Side-chain changes in a nanobody against a cyanobacterial rhodanese-like protein

The starting design is a 117-residue nanobody (VHH) that meets its target, a rhodanese-like domain-containing protein from Cyanobacteriota, with both its CDR loops and its framework.

Target sequence: MQSTSKPCCVNISPKEFLNLPNRPILIDVRMEIEYKTFRAPNARLVGMTDVLLGLRSKESRKNRWPQWLQDLTKKRDTPVAIICLAGQRSYLVGEQLAKAGFKEVYNIQGGMMEWCRLGLDVEKGEADAINAVVAAA

Starting nanobody: EVQLVESGGGLVQTGGSLRLSCTASGSITSFDLMGWYRQVPGTQYELVAGITSSGETHYEDSVKGRFTISRDNAKNTLYLQMNSLKPEDTGMYYCAGFQLAILRLSWGQGTQVTVSS

Numbering runs sequentially along each chain, without an antibody scheme. The binder's Leu33, Tyr37, Leu47, Thr52 and His58 gather around target Met31, Ile33, Glu34 and Thr37. CDR3 and framework Trp107 cover a neighbouring surface that includes target Phe38, Leu85, Met113 and Cys116. All complexes here are modelled, so structures and binding outcomes are predictions rather than measurements. Each design is compared with the working design, the best so far, and every swap is in the binder.

1. With p.Leu105Pro in CDR3, the design is predicted to bind worse. Leucine rests against target Met113, whereas proline finds no lasting partner, and binder Tyr37 loses its packing against target Glu34. Binder Leu100 newly reaches target Phe38, apparently too little compensation.

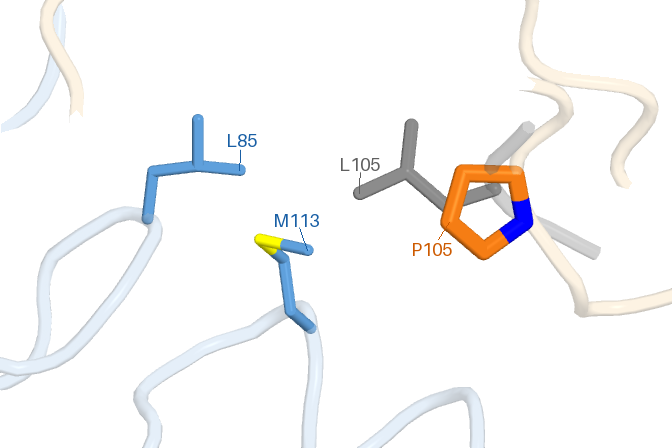
The p.Leu105Pro swap beside target Leu85 and Met113, with the old side chain gray, the new one orange and target residues blue. Each close-up shows one of several predicted models, with close polar atoms joined by dashes; the discussion ignores those that don't recur across predictions.

2. The CDR3 swap p.Leu100Thr leaves predicted affinity about the same. Leucine lies against target Lys124, while the smaller, polar threonine only grazes it and target Thr37. This leucine contact seems to contribute little, and the starting design stays.

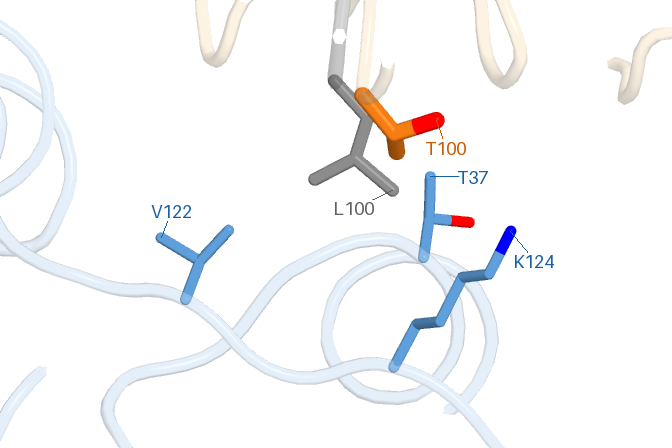
The p.Leu100Thr swap with target Thr37, Val122 and Lys124.

3. Computed binding goes down with p.Leu103Phe, also in CDR3. Leucine fits against Gly119 and Val122 in a target loop, but the phenylalanine variant cannot be placed reliably. A rigid ring may suit this loop poorly.

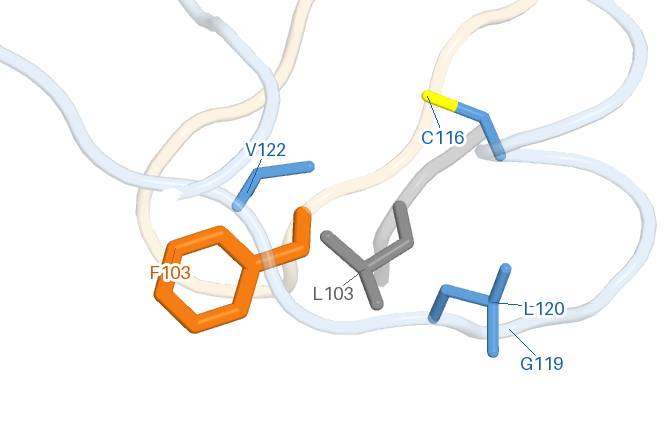
The p.Leu103Phe swap with target Cys116, Gly119, Leu120 and Val122.

4. Combining p.Leu33Glu in CDR1 with p.Phe98Trp and p.Leu103Arg in CDR3 gives much lower predicted affinity. Originally, Leu33 contacts target Ile33, Glu34 and Thr37, and Phe98 contacts target Phe38 and Cys116. The variant has no dependable pose. Glutamate near target Glu34 could be repelled, but no swap can be blamed individually.

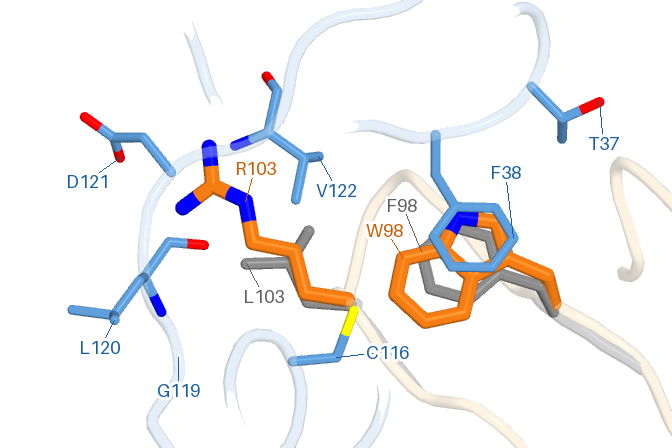
The p.Leu103Arg and p.Phe98Trp swaps, overlaid on the earlier pose, with target Thr37, Phe38, Cys116 and Gly119 to Val122.

5. A design carrying p.Leu33Arg, p.Thr57Ile in CDR2 and p.Phe98Leu is predicted to bind far worse. It alters two hydrophobic interface residues along with a threonine that only skims target Ile33. Its placement is uncertain, so new contacts cannot explain the result.

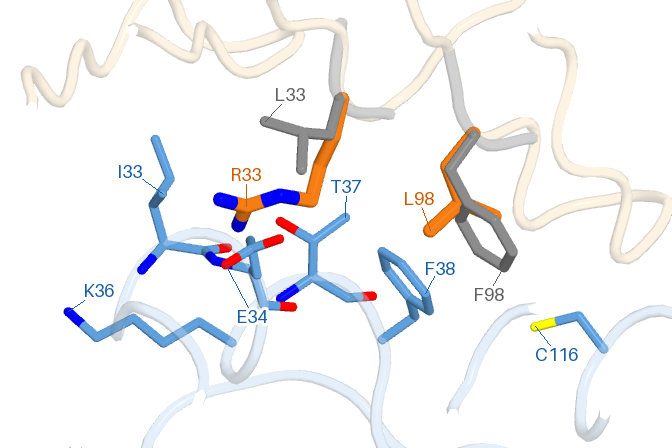
The p.Leu33Arg and p.Phe98Leu swaps, overlaid on the earlier pose, with target Ile33, Glu34, Lys36, Thr37, Phe38 and Cys116.

6. With p.Leu103Lys, predicted affinity rises sharply. Leucine's contacts with target Gly119 and Val122 give way to a salt bridge with target Asp121. A flexible chain ending in a positive charge plausibly suits this loop's polar groups. This becomes the working design.

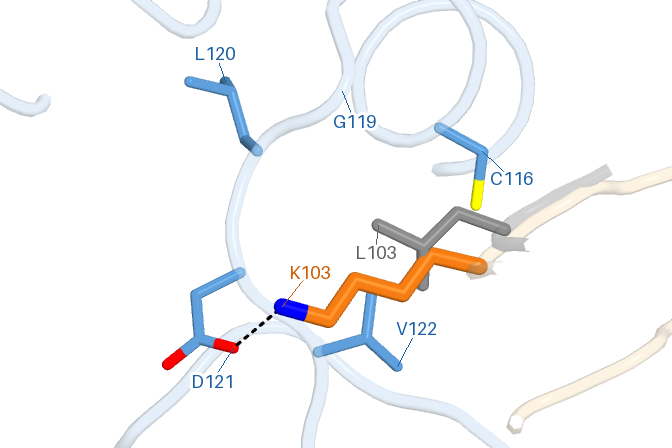
The p.Leu103Lys swap with target Cys116 and Gly119 to Val122.

7. Computed binding goes down steeply when p.Leu33Ile, p.Leu100Val and p.Leu105Gly are made together. The leucines had touched the target's Ile33 helix, Lys124 and Met113, respectively, and no reliable pose emerges without them. Altered branching, lost bulk or a looser backbone could each contribute.

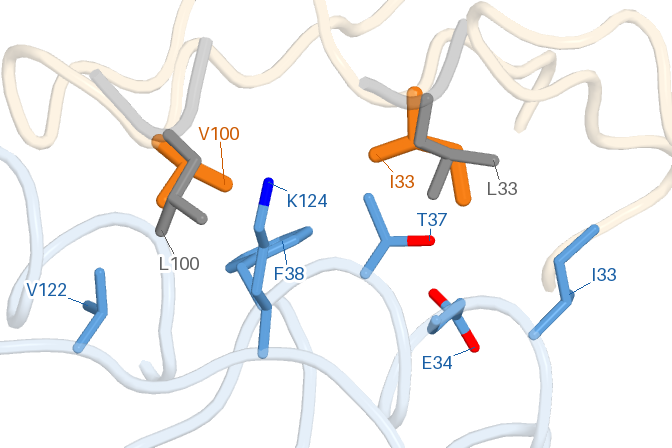
The p.Leu33Ile and p.Leu100Val swaps with target Ile33, Glu34, Thr37, Phe38, Val122 and Lys124.

8. On its own, p.Phe98Val makes predicted affinity much lower. In the working design, the ring spans target Phe38, Cys116 and Val122, of which valine reaches only Phe38. Binder Leu33 also loses target Glu34, and binder Gln44 loses target Gln88, suggesting that the ring helps seat the whole nanobody.

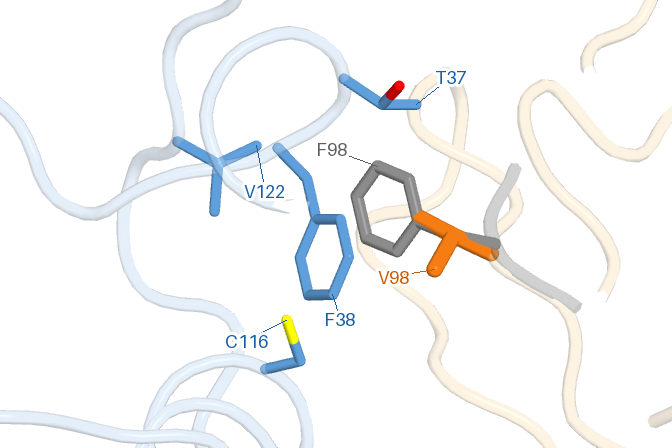
The p.Phe98Val swap with target Thr37, Phe38, Cys116 and Val122.

9. Tried alone, p.Phe98Leu is predicted to bind far worse. Leucine is larger than valine, yet the variant has no trustworthy pose. Hydrophobicity alone seems insufficient, and phenylalanine's flat shape probably matters beside target Phe38.

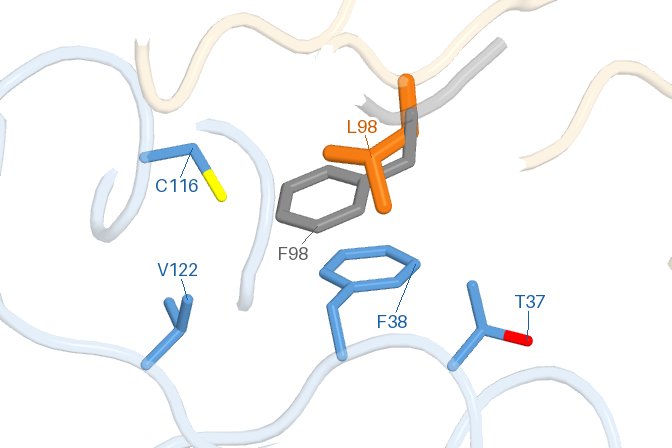
The p.Phe98Leu swap with target Thr37, Phe38, Cys116 and Val122.

10. The CDR2 swap p.His58Gln is predicted to bind better. Histidine in the working design contacts only target Ile33. Glutamine keeps this contact, reaches target Met31 and hydrogen-bonds to the Ile33 backbone, probably helped by its flexible reach to the amide tip. It joins Lys103 in the working design.

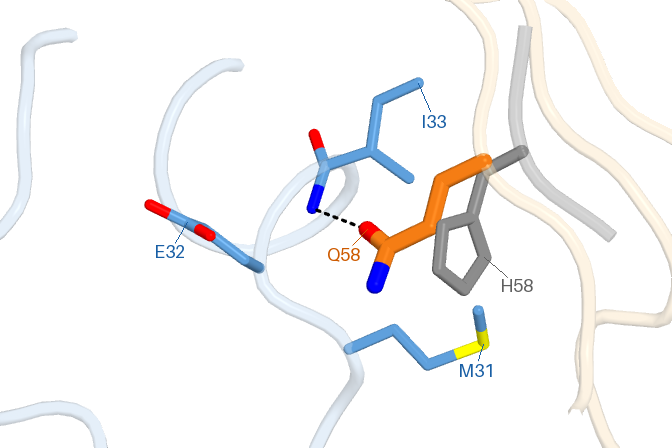
The p.His58Gln swap with target Met31, Glu32 and Ile33.

11. Predicted affinity falls with p.Asp32Tyr in CDR1, p.Thr57Met and p.Gln58Tyr. Tyr32 trades a salt bridge with target Lys124 for packing against that lysine and target Thr37. Met57, like threonine, only brushes target Ile33. Tyr58 still covers target Met31 and Ile33 but lacks the backbone hydrogen bond. Elsewhere, binder Leu105 gains target Cys116 and binder Leu33 loses target Glu34. The missing polar bonds may explain the decline, though the swaps cannot be separated.

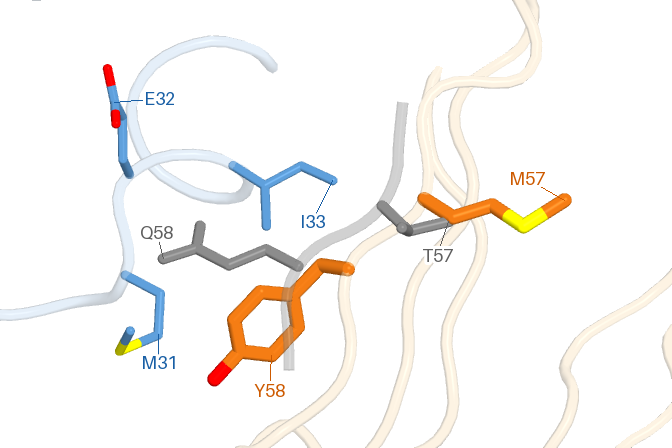
The p.Gln58Tyr and p.Thr57Met swaps with target Met31, Glu32 and Ile33.

12. Computed binding is essentially unchanged by p.Arg104Ala in CDR3. Neither residue holds a persistent target contact, and a new contact between binder Leu100 and target Val122 brings no evident benefit. The working design keeps arginine.

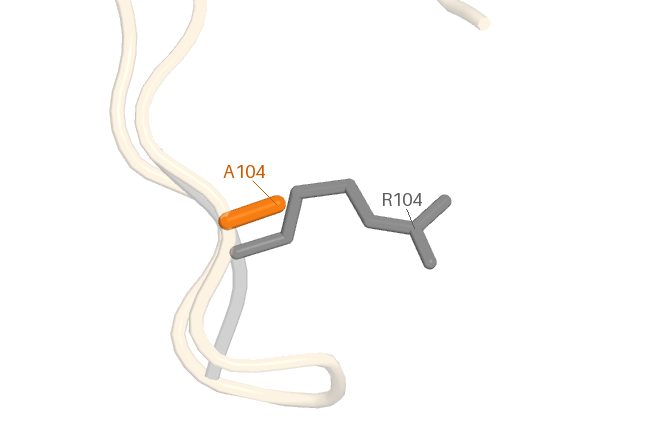
The p.Arg104Ala swap, with no target residue near enough to draw.

13. With p.Glu56Lys in CDR2 and p.Ala101Arg and p.Leu105Phe in CDR3, predicted affinity is higher. Lys56 gives up glutamate's salt bridge to target Lys36 and only grazes target Ile33, while position 101 stays clear of the target. Phe105 extends leucine's Met113 contact to target Phe38, Leu85 and Cys116. Binder Gln58 and Lys103 gain hydrogen bonds to the backbone of target Glu32 and Gly119, respectively, and binder Leu100 gains target Val122. However, the salt bridges from binder Asp32 to target Lys124 and binder Lys103 to target Asp121 disappear. Fuller hydrophobic coverage by Phe105 is a plausible cause of the improvement, but is not isolated. All three swaps enter the working design.

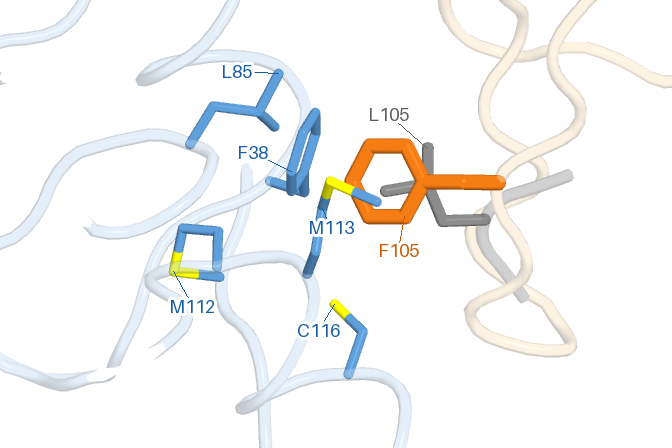
The p.Leu105Phe swap with target Phe38, Leu85, Met112, Met113 and Cys116.

14. Predicted affinity falls heavily with p.Phe98Gly. Removing the ring loses target Cys116 and leaves only a glancing contact with target Phe38. Binder Phe105 also loses Cys116, and binder Gln58 its bond to target Glu32, again suggesting that Phe98 supports contacts beyond its own.

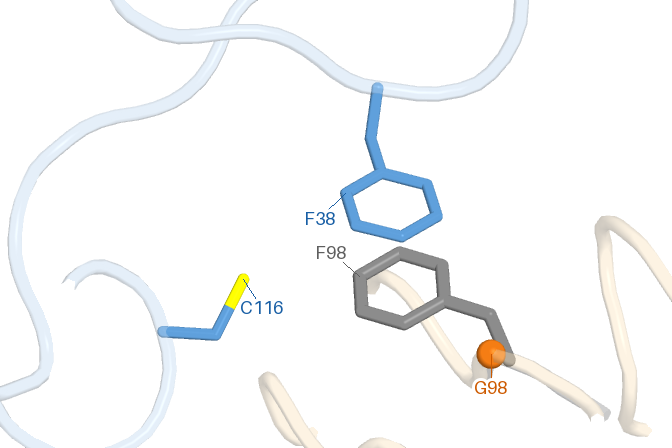
The p.Phe98Gly swap with target Phe38 and Cys116.

15. Together, p.Leu33Ala, p.Lys56Glu and p.Lys103Tyr are predicted to bind far worse. Of leucine's partners, Ala33 retains only target Thr37. Lysine at 103 had contacted target Cys116 and Gly119 and hydrogen-bonded to the Gly119 and Leu120 backbone, whereas tyrosine merely skims Cys116, Asp121 and Val122. Binder Leu100 and Phe105 lose target Val122 and Cys116, respectively. Glu56 restores the salt bridge to target Lys36, which apparently cannot offset these combined losses.

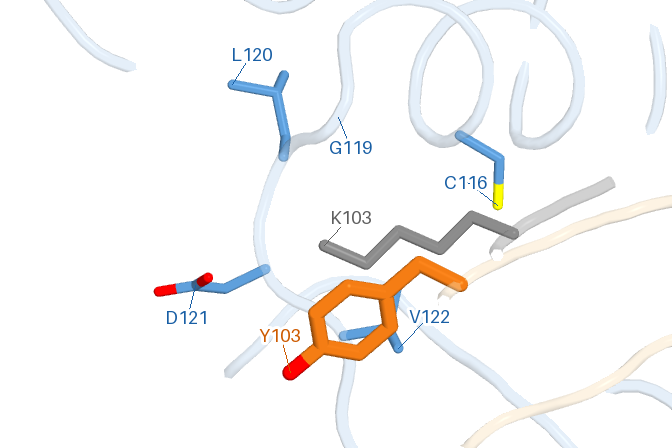
The p.Lys103Tyr swap with target Cys116 and Gly119 to Val122.

16. With p.Thr52Tyr in CDR2, computed binding goes down. Both residues lie against target Ile33, so the ring adds no partner. Binder Gln58 loses its bond to target Glu32, and binder Phe105 loses target Cys116, perhaps because the extra bulk shifts the nanobody.

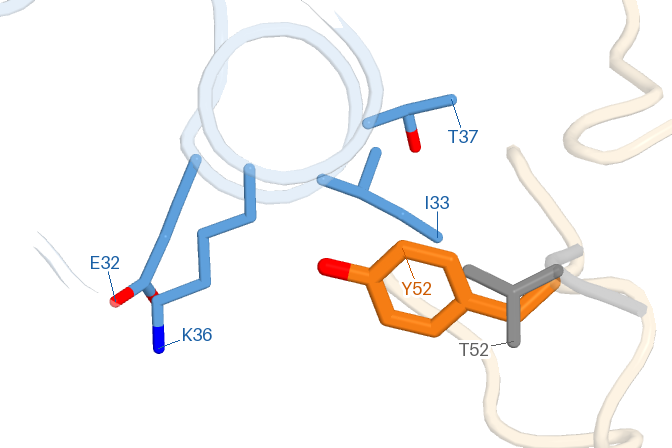
The p.Thr52Tyr swap with target Glu32, Ile33, Lys36 and Thr37.

The best overall is design 13, which carries p.Glu56Lys, p.His58Gln, p.Ala101Arg, p.Leu103Lys and p.Leu105Phe. Its interface is modelled with confidence, and its predicted affinity is much higher than that of the starting design.

Final nanobody: EVQLVESGGGLVQTGGSLRLSCTASGSITSFDLMGWYRQVPGTQYELVAGITSSGKTQYEDSVKGRFTISRDNAKNTLYLQMNSLKPEDTGMYYCAGFQLRIKRFSWGQGTQVTVSS

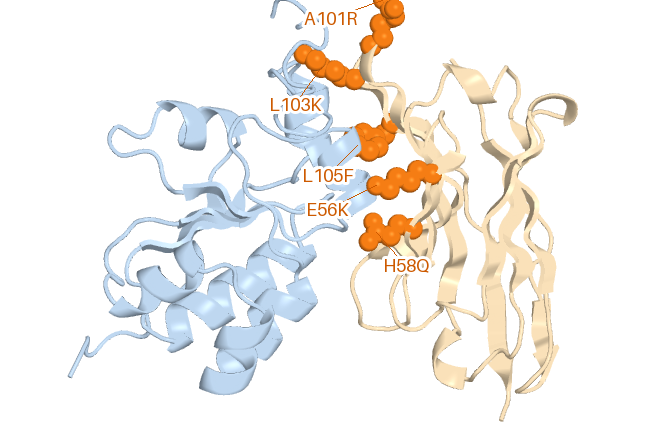
The whole final complex, with the target pale blue, the binder pale orange and side chains that differ from the start as orange spheres.

The predictions favor a binder that covers the hydrophobic surface of target Phe38, Leu85, Met113 and Cys116. Phenylalanine at binder position 98 is the clearest requirement, since valine, leucine and glycine each cost a great deal. Position 105 appears to want a large hydrophobe, with phenylalanine supported as part of a combination. Around that surface, the models favor flexible polar side chains: lysine at 103 for the target's Gly119 to Asp121 loop, and glutamine at 58 for the backbone of target Glu32 and Ile33.

Binder Leu33 is prudent to keep, although it was only changed alongside other residues. The framework contacts remain untested: Tyr37 and Leu47 around target Glu34, Gln44 and Tyr45 at target Arg89, and Trp107 at target Leu85 and Met113. Positions 100 and 104 tolerate threonine and alanine, respectively. The predictions argue against proline at 105, aromatic bulk at 52 or 103, and preserving a salt bridge at the expense of packing and backbone hydrogen bonds.